# Side-chain swaps in a minibinder against a DUF4911 domain-containing protein

The target is a DUF4911 domain-containing protein from a Deltaproteobacteria bacterium.

Target sequence: MPPLRSVQMNPETFKMKKHYLYIDPREIYFLKFILEGYDGLGVINTIDREKGLIRVVVPECQTEVFEMLVSALSEELRLIPADVEEGEGEVTTN

Starting binder: DERALLERLLRVYLRQADELREEVAEYPKASDELYEQAREFARDVKELYFALSSSGGVDYEEVREDIKRLRRQFIRVLMMLLREKQEAAQ

All structures and outcomes here were predicted by computation, and no affinity was measured.

## Design 1: L9A+L78H

In the starting binder, the initial reference, Leu9 on helix 1 packed against target Phe33 and Ile34, and Leu78 on helix 3 against Glu64, Val65 and Met68. The variant's interaction was predicted to lose strength, so the reference stayed.

Ala9 touched target Phe30 and Phe33, binder Tyr13 reached Ile34, and His78 lost Val65. Polar histidine may have suited that largely greasy patch poorly.

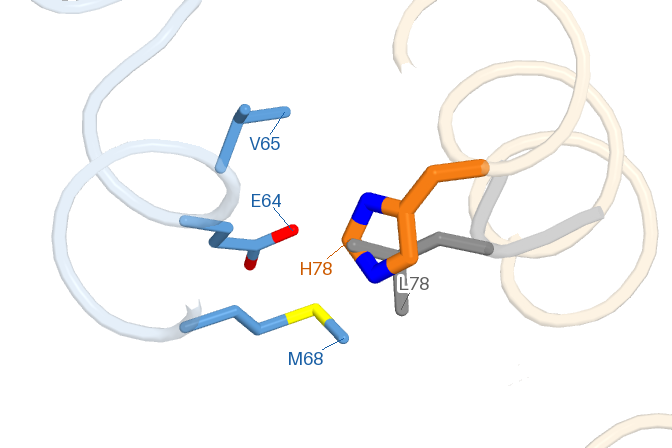
L78H beside target Glu64, Val65 and Met68, with the old side chain gray, the new one orange and target residues blue. Dashes in these pictures mark polar contacts in a single prediction; only those that persist from model to model count as bonds in the text.

## Design 2: L5I+L82N

Binder Leu5 lay against target Phe30 and Phe33, and Leu82 against Glu64. The predicted binding outlook was strongly negative, and both swaps were dropped.

No reliable bound arrangement emerged. Isoleucine branches nearer the backbone and asparagine is shorter and polar, so either might have spoiled leucine's fit.

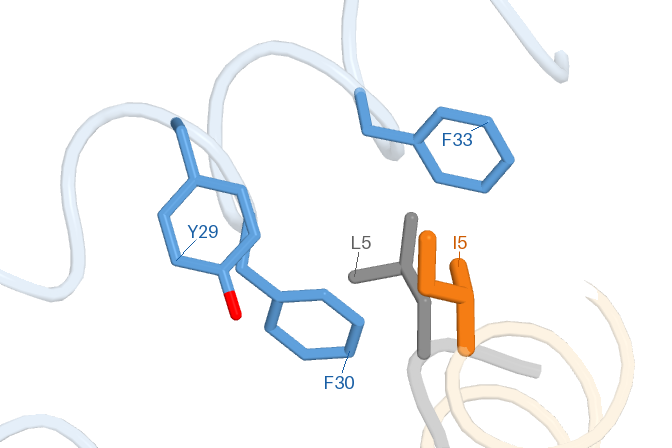
L5I beside target Tyr29, Phe30 and Phe33.

## Design 3: L5V+R8I

Binder Leu5 was swapped along with Arg8, which formed salt bridges to target Glu27 and Glu76 and leaned on Phe30. With these swaps, the binder was expected to bind far worse.

The complex could not be modelled confidently. Isoleucine cannot pair with glutamates and valine has less reach than leucine, so both were plausible causes.

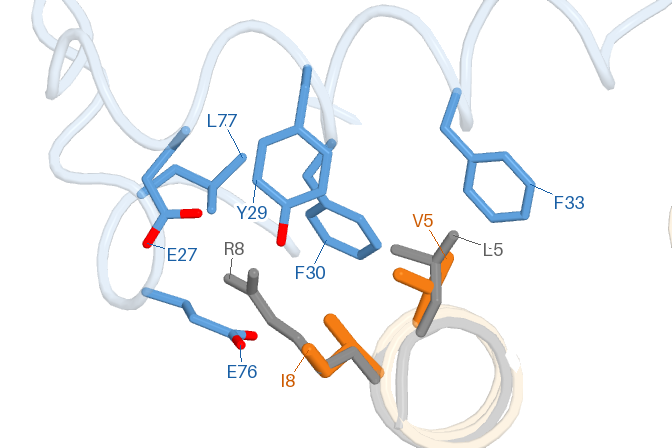
R8I and L5V laid onto the reference pose, near target Glu27, Phe30, Phe33 and Glu76.

## Design 4: R15E+R71L

Binder Arg15 hydrogen-bonded to the backbone of target Ala72 and paired with Glu76, while Arg71 rested on Gly37 and Tyr38. The predicted interaction weakened greatly against the reference.

The binder's placement was uncertain. Glu15 may have been repelled by target Glu76, although Leu71 could also have contributed.

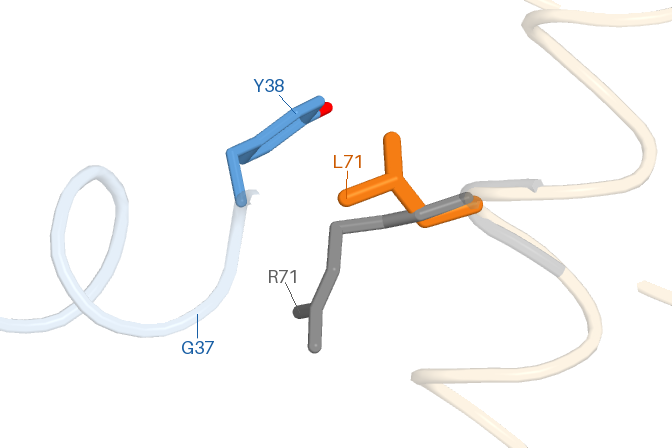
R71L laid onto the reference pose, near target Gly37 and Tyr38.

## Design 5: L5F+R71Q

These swaps replaced binder Leu5, on target Phe30 and Phe33, and Arg71, on Gly37 and Tyr38. The computed outlook for binding was sharply unfavorable.

No trustworthy complex appeared. A rigid ring might have crowded the target phenylalanines, or glutamine might have lacked arginine's reach.

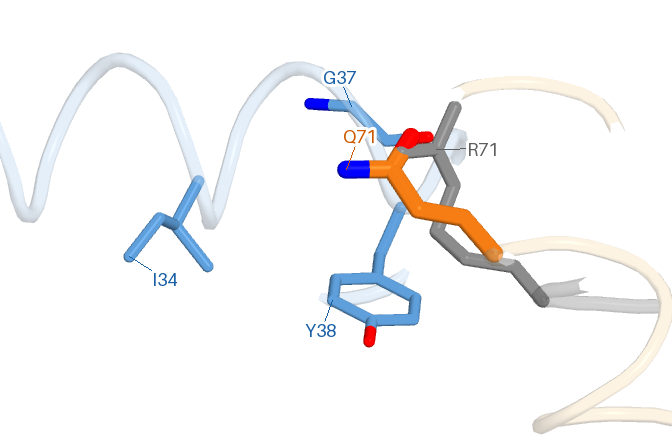
R71Q beside target Ile34, Gly37 and Tyr38.

## Design 6: L9A+Q16M

Binder Leu9 contacted target Phe33 and Ile34, and Gln16, also on helix 1, hydrogen-bonded to Tyr38. Once swapped, the binder was predicted to bind better and became the reference.

Ala9 only grazed target Phe30, Phe33 and Ile34, while Met16 packed against Leu69. Hydrophobic packing perhaps outweighed the lost hydrogen bond, though neither swap was tested alone. L9A's presence here also shifted suspicion for design 1 toward L78H.

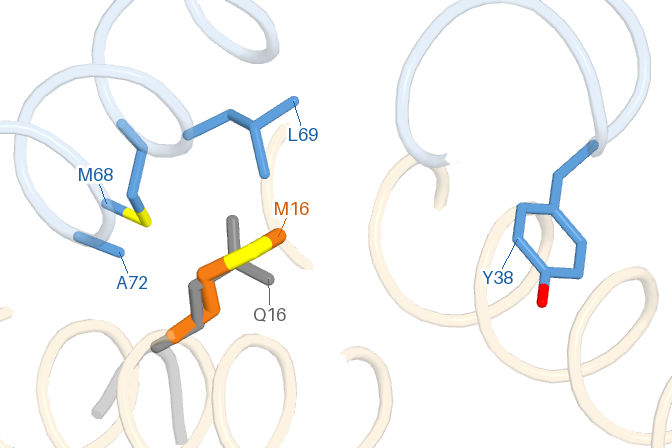
Q16M beside target Tyr38, Met68, Leu69 and Ala72.

## Design 7: R8Y+R15Y

Both binder arginines paired with target Glu76. Arg8 also engaged Glu27, Tyr29 and Phe30, and Arg15 the Ala72 backbone. The variant's interaction was predicted to be much weaker, and the reference held.

No dependable binding geometry was found. Neutral tyrosines cannot form salt bridges, which probably left this acidic patch without partners.

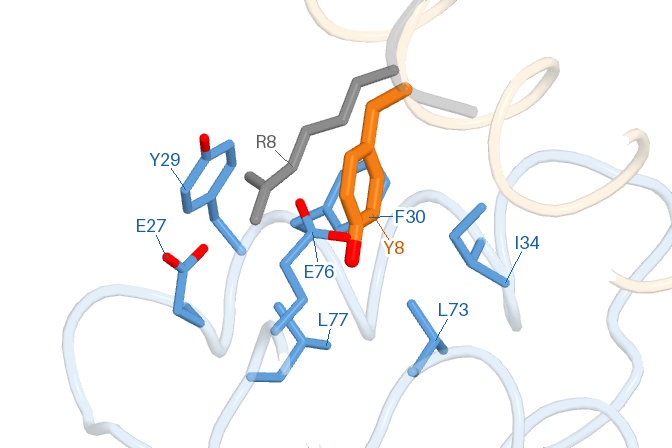
R8Y laid onto the reference pose, near target Glu27, Tyr29, Phe30 and Glu76.

## Design 8: R8H+I67T

Binder Arg8 held its salt bridges and its hydrogen bond to target Tyr29, while Ile67 on helix 3 touched Tyr38. The predicted outlook was heavily negative.

The model gave no convincing complex. Histidine is shorter than arginine and mostly uncharged, and threonine offers less hydrophobic surface than isoleucine. Either could have mattered.

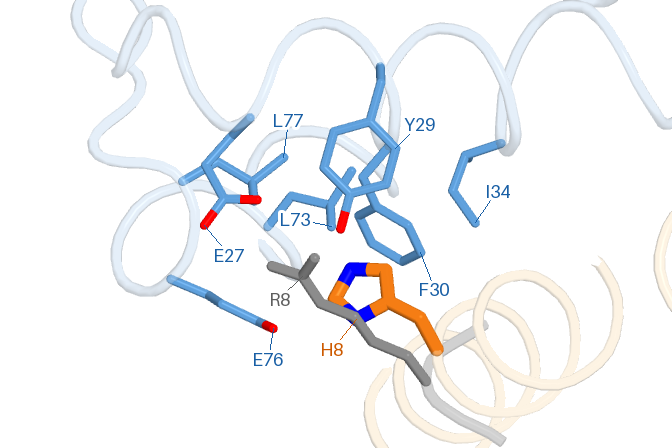
R8H laid onto the reference pose, near target Glu27, Tyr29, Phe30 and Glu76.

## Design 9: Y13E+E23L

On binder helix 1, Tyr13 had no persistent target contact and Glu23 only brushed target Met68. With both swapped, the binder was expected to bind far better, and this became the reference.

Glu13 hydrogen-bonded to and packed against target Tyr38, and Leu23 settled on Met68. Binder Met16 also reached Met68 and Glu19 bonded to the Ala72 backbone, while Ile75 loosened from Val65. The gain plausibly came from matching chemistry at both sites: an acceptor for a hydroxyl, and a hydrocarbon for a methionine.

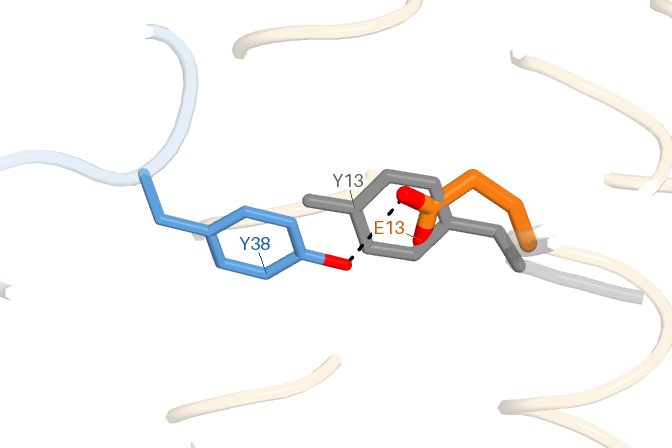
Y13E beside target Tyr38.

## Design 10: V12A+L82Q

Binder Val12 on helix 1 nestled among target Phe30, Ile34 and Leu73, and Leu82 lay against Glu64. The modelled interaction lost much of its strength, so the reference remained.

Ala12 barely reached target Ala72 and Leu73, probably leaving the hydrophobic patch underfilled. Gln82 hydrogen-bonded to Glu64, but that bond did not rescue the pair.

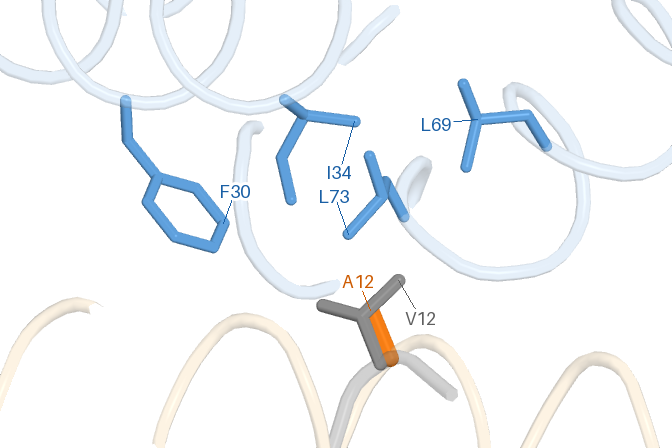
V12A beside target Phe30, Ile34, Leu69 and Leu73.

## Design 11: V12I+I75V

Binder Val12 filled that same patch, while Ile75 on helix 3 skimmed target Tyr38 and Val65. The predicted outlook was about neutral, and neither swap was kept.

Ile12 retained target Phe30 and Leu73 but not Ile34, and Val75 packed against Val65. Binder Arg72 gained a salt bridge to Asp39, while Glu19 lost its backbone bond. These conservative swaps may have traded comparable contacts.

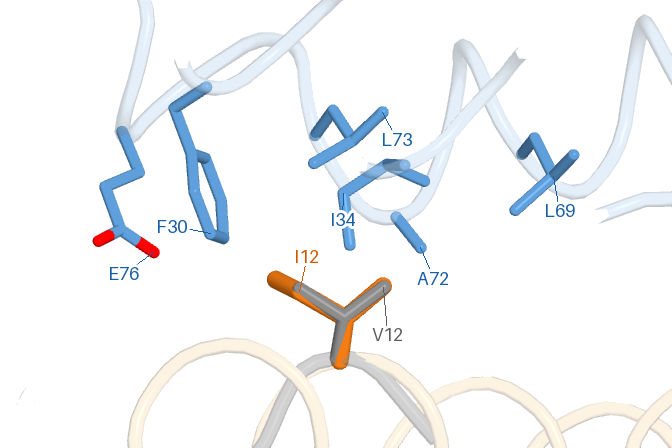
V12I beside target Phe30, Ile34, Leu73 and neighbors.

## Design 12: R8Y+L23M

Binder Arg8 bridged target Glu27 and Glu76, and Leu23 covered Met68. So altered, the binder was predicted to bind far worse.

No secure placement resulted. Methionine preserved hydrophobic character, making Arg8's lost charge the likelier cause, consistent with designs 3, 7 and 8.

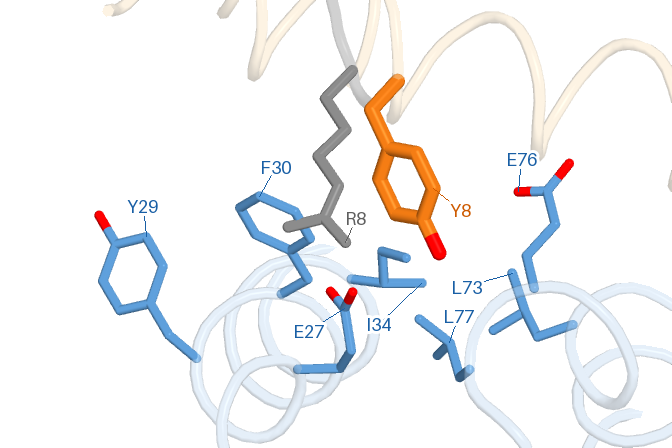
R8Y beside target Glu27, Tyr29, Phe30 and Glu76.

## Design 13: V12I+R71Y

Binder Val12 touched target Phe30, Ile34 and Leu73, and Arg71 lay across Gly37 and Tyr38. The computed interaction fell far below the reference.

Ile12 packed as in design 11, Tyr71 kept Tyr38 but lost Gly37, and binder Met16 exchanged Met68 for Tyr38. Because V12I had been tolerated earlier, R71Y was the stronger suspect. Arginine's length or charge may suit this edge of a target loop.

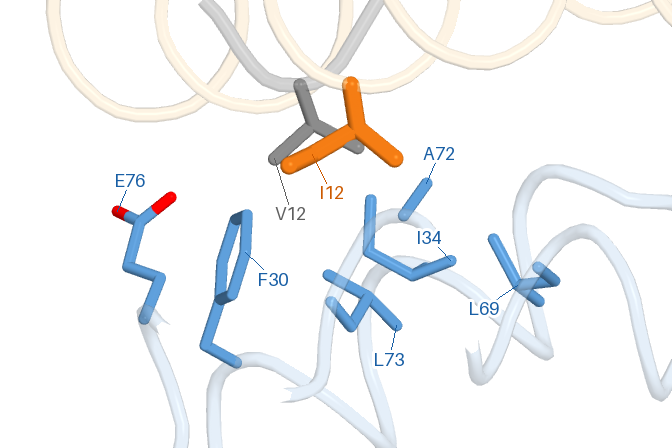
V12I beside target Phe30, Ile34, Leu73 and neighbors.

## Design 14: E13F+L23F

Binder Glu13 hydrogen-bonded to target Tyr38, and Leu23 rested on Met68. The predicted outlook was strongly negative.

Phe13 touched Ile34 instead, while Phe23 stayed on Met68. Binder Leu6 and Ala9 gained packing on the target phenylalanines, but Arg8 lost Tyr29, Met16 lost Met68 and Glu19 lost its backbone bond. The bulky rings may have shifted helix 1, besides removing the bond to Tyr38.

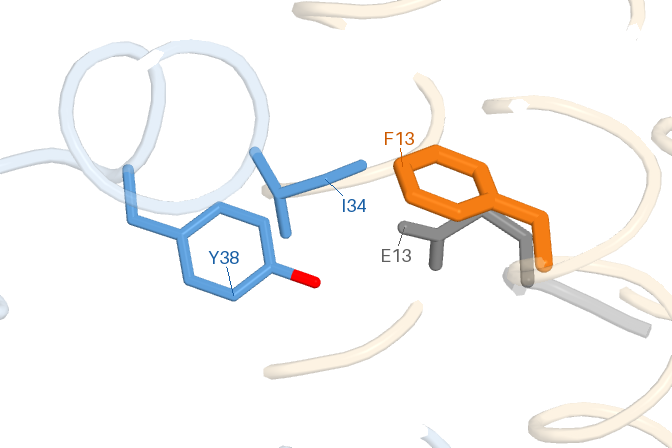
E13F beside target Ile34 and Tyr38.

## Design 15: E13Q+M16N

Binder Glu13 engaged target Tyr38, while Met16 spanned Met68, Leu69 and Ala72. With these swaps, the binder was expected to bind far worse.

Gln13 made no lasting contact, and Asn16 bonded to Tyr38 in place of the hydrophobic packing. Binder Arg71 gained Ile34 and Ile75 gained Val65, but Glu19 lost its backbone bond. As design 6 suggested, position 16 seemed better used for packing, though Glu13's lost charge may also have counted.

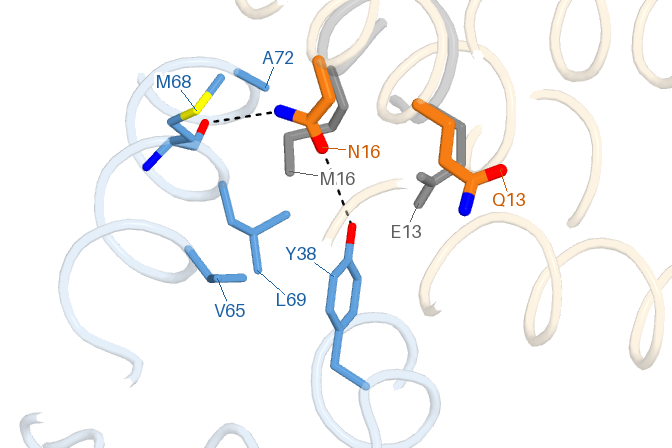
M16N and E13Q beside target Tyr38, Met68, Leu69 and Ala72.

## Design 16: I75V+M79L

On binder helix 3, Ile75 lightly touched target Tyr38 and Val65, and Met79 grazed Cys61 and Val65. The predicted interaction roughly kept its strength, and the reference stood.

Val75 packed against Val65, Leu79 had no stable contact, and binder Arg72 again paired with Asp39. These marginal positions apparently had little influence.

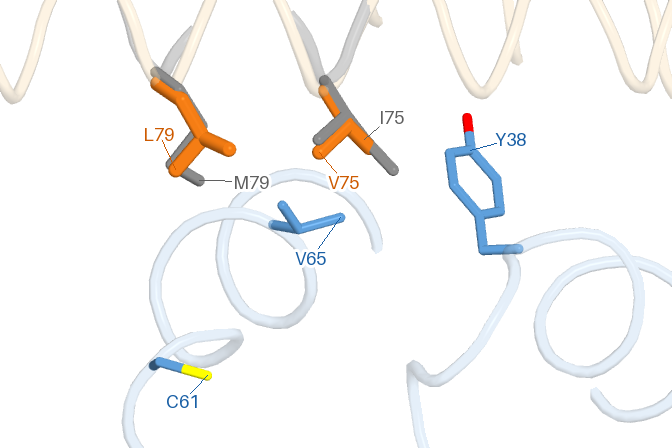
I75V and M79L beside target Tyr38, Cys61 and Val65.

## The final design and what the target favors

Design 9 was the best overall. It carried L9A+Y13E+Q16M+E23L, had a confidently modelled interface and was predicted to bind far better than the start.

Final binder: DERALLERALRVELRMADELRELVAEYPKASDELYEQAREFARDVKELYFALSSSGGVDYEEVREDIKRLRRQFIRVLMMLLREKQEAAQ

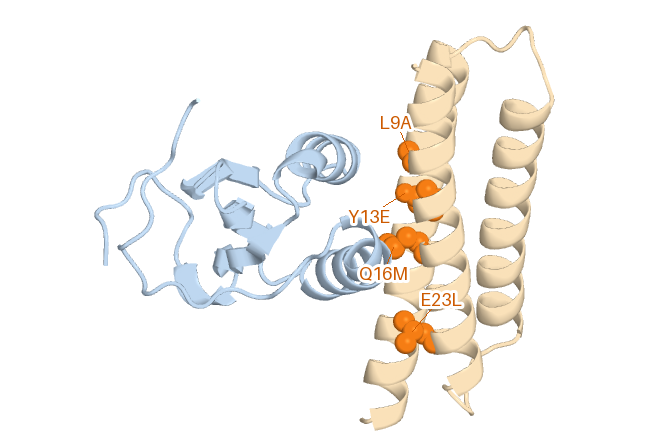
The final complex, with the target pale blue, the binder pale orange and side chains that differ from the start as orange spheres.

Because swaps came in pairs, single-position preferences remain inferences. On binder helix 1, the predictions favor arginines at 8 and 15 facing target Glu27 and Glu76, and glutamate at 13 for Tyr38. They favor hydrophobic side chains along the rest of that face: Leu5 on Phe30 and Phe33, valine or isoleucine at 12 near Leu73, Met16 over Met68, Leu69 and Ala72, and Leu23 on Met68. Alanine sufficed at 9, and Glu19 added hydrogen bonds to target Ser71 and the Ala72 backbone.

On helix 3, they favor keeping Arg71 against target Gly37 and Tyr38, and leucines at 78 and 82 along the helix bearing Glu64. The unvaried Arg64 and Phe74 packed against target Phe33 and Met68 respectively, while positions 75 and 79 tolerated conservative swaps.

The predictions argue against replacing Leu5 or the arginines at 8, 15 and 71, shrinking position 12, putting phenylalanines at 13 and 23, or trading packing at 16, 78 or 82 for a polar side chain, even one that makes a hydrogen bond.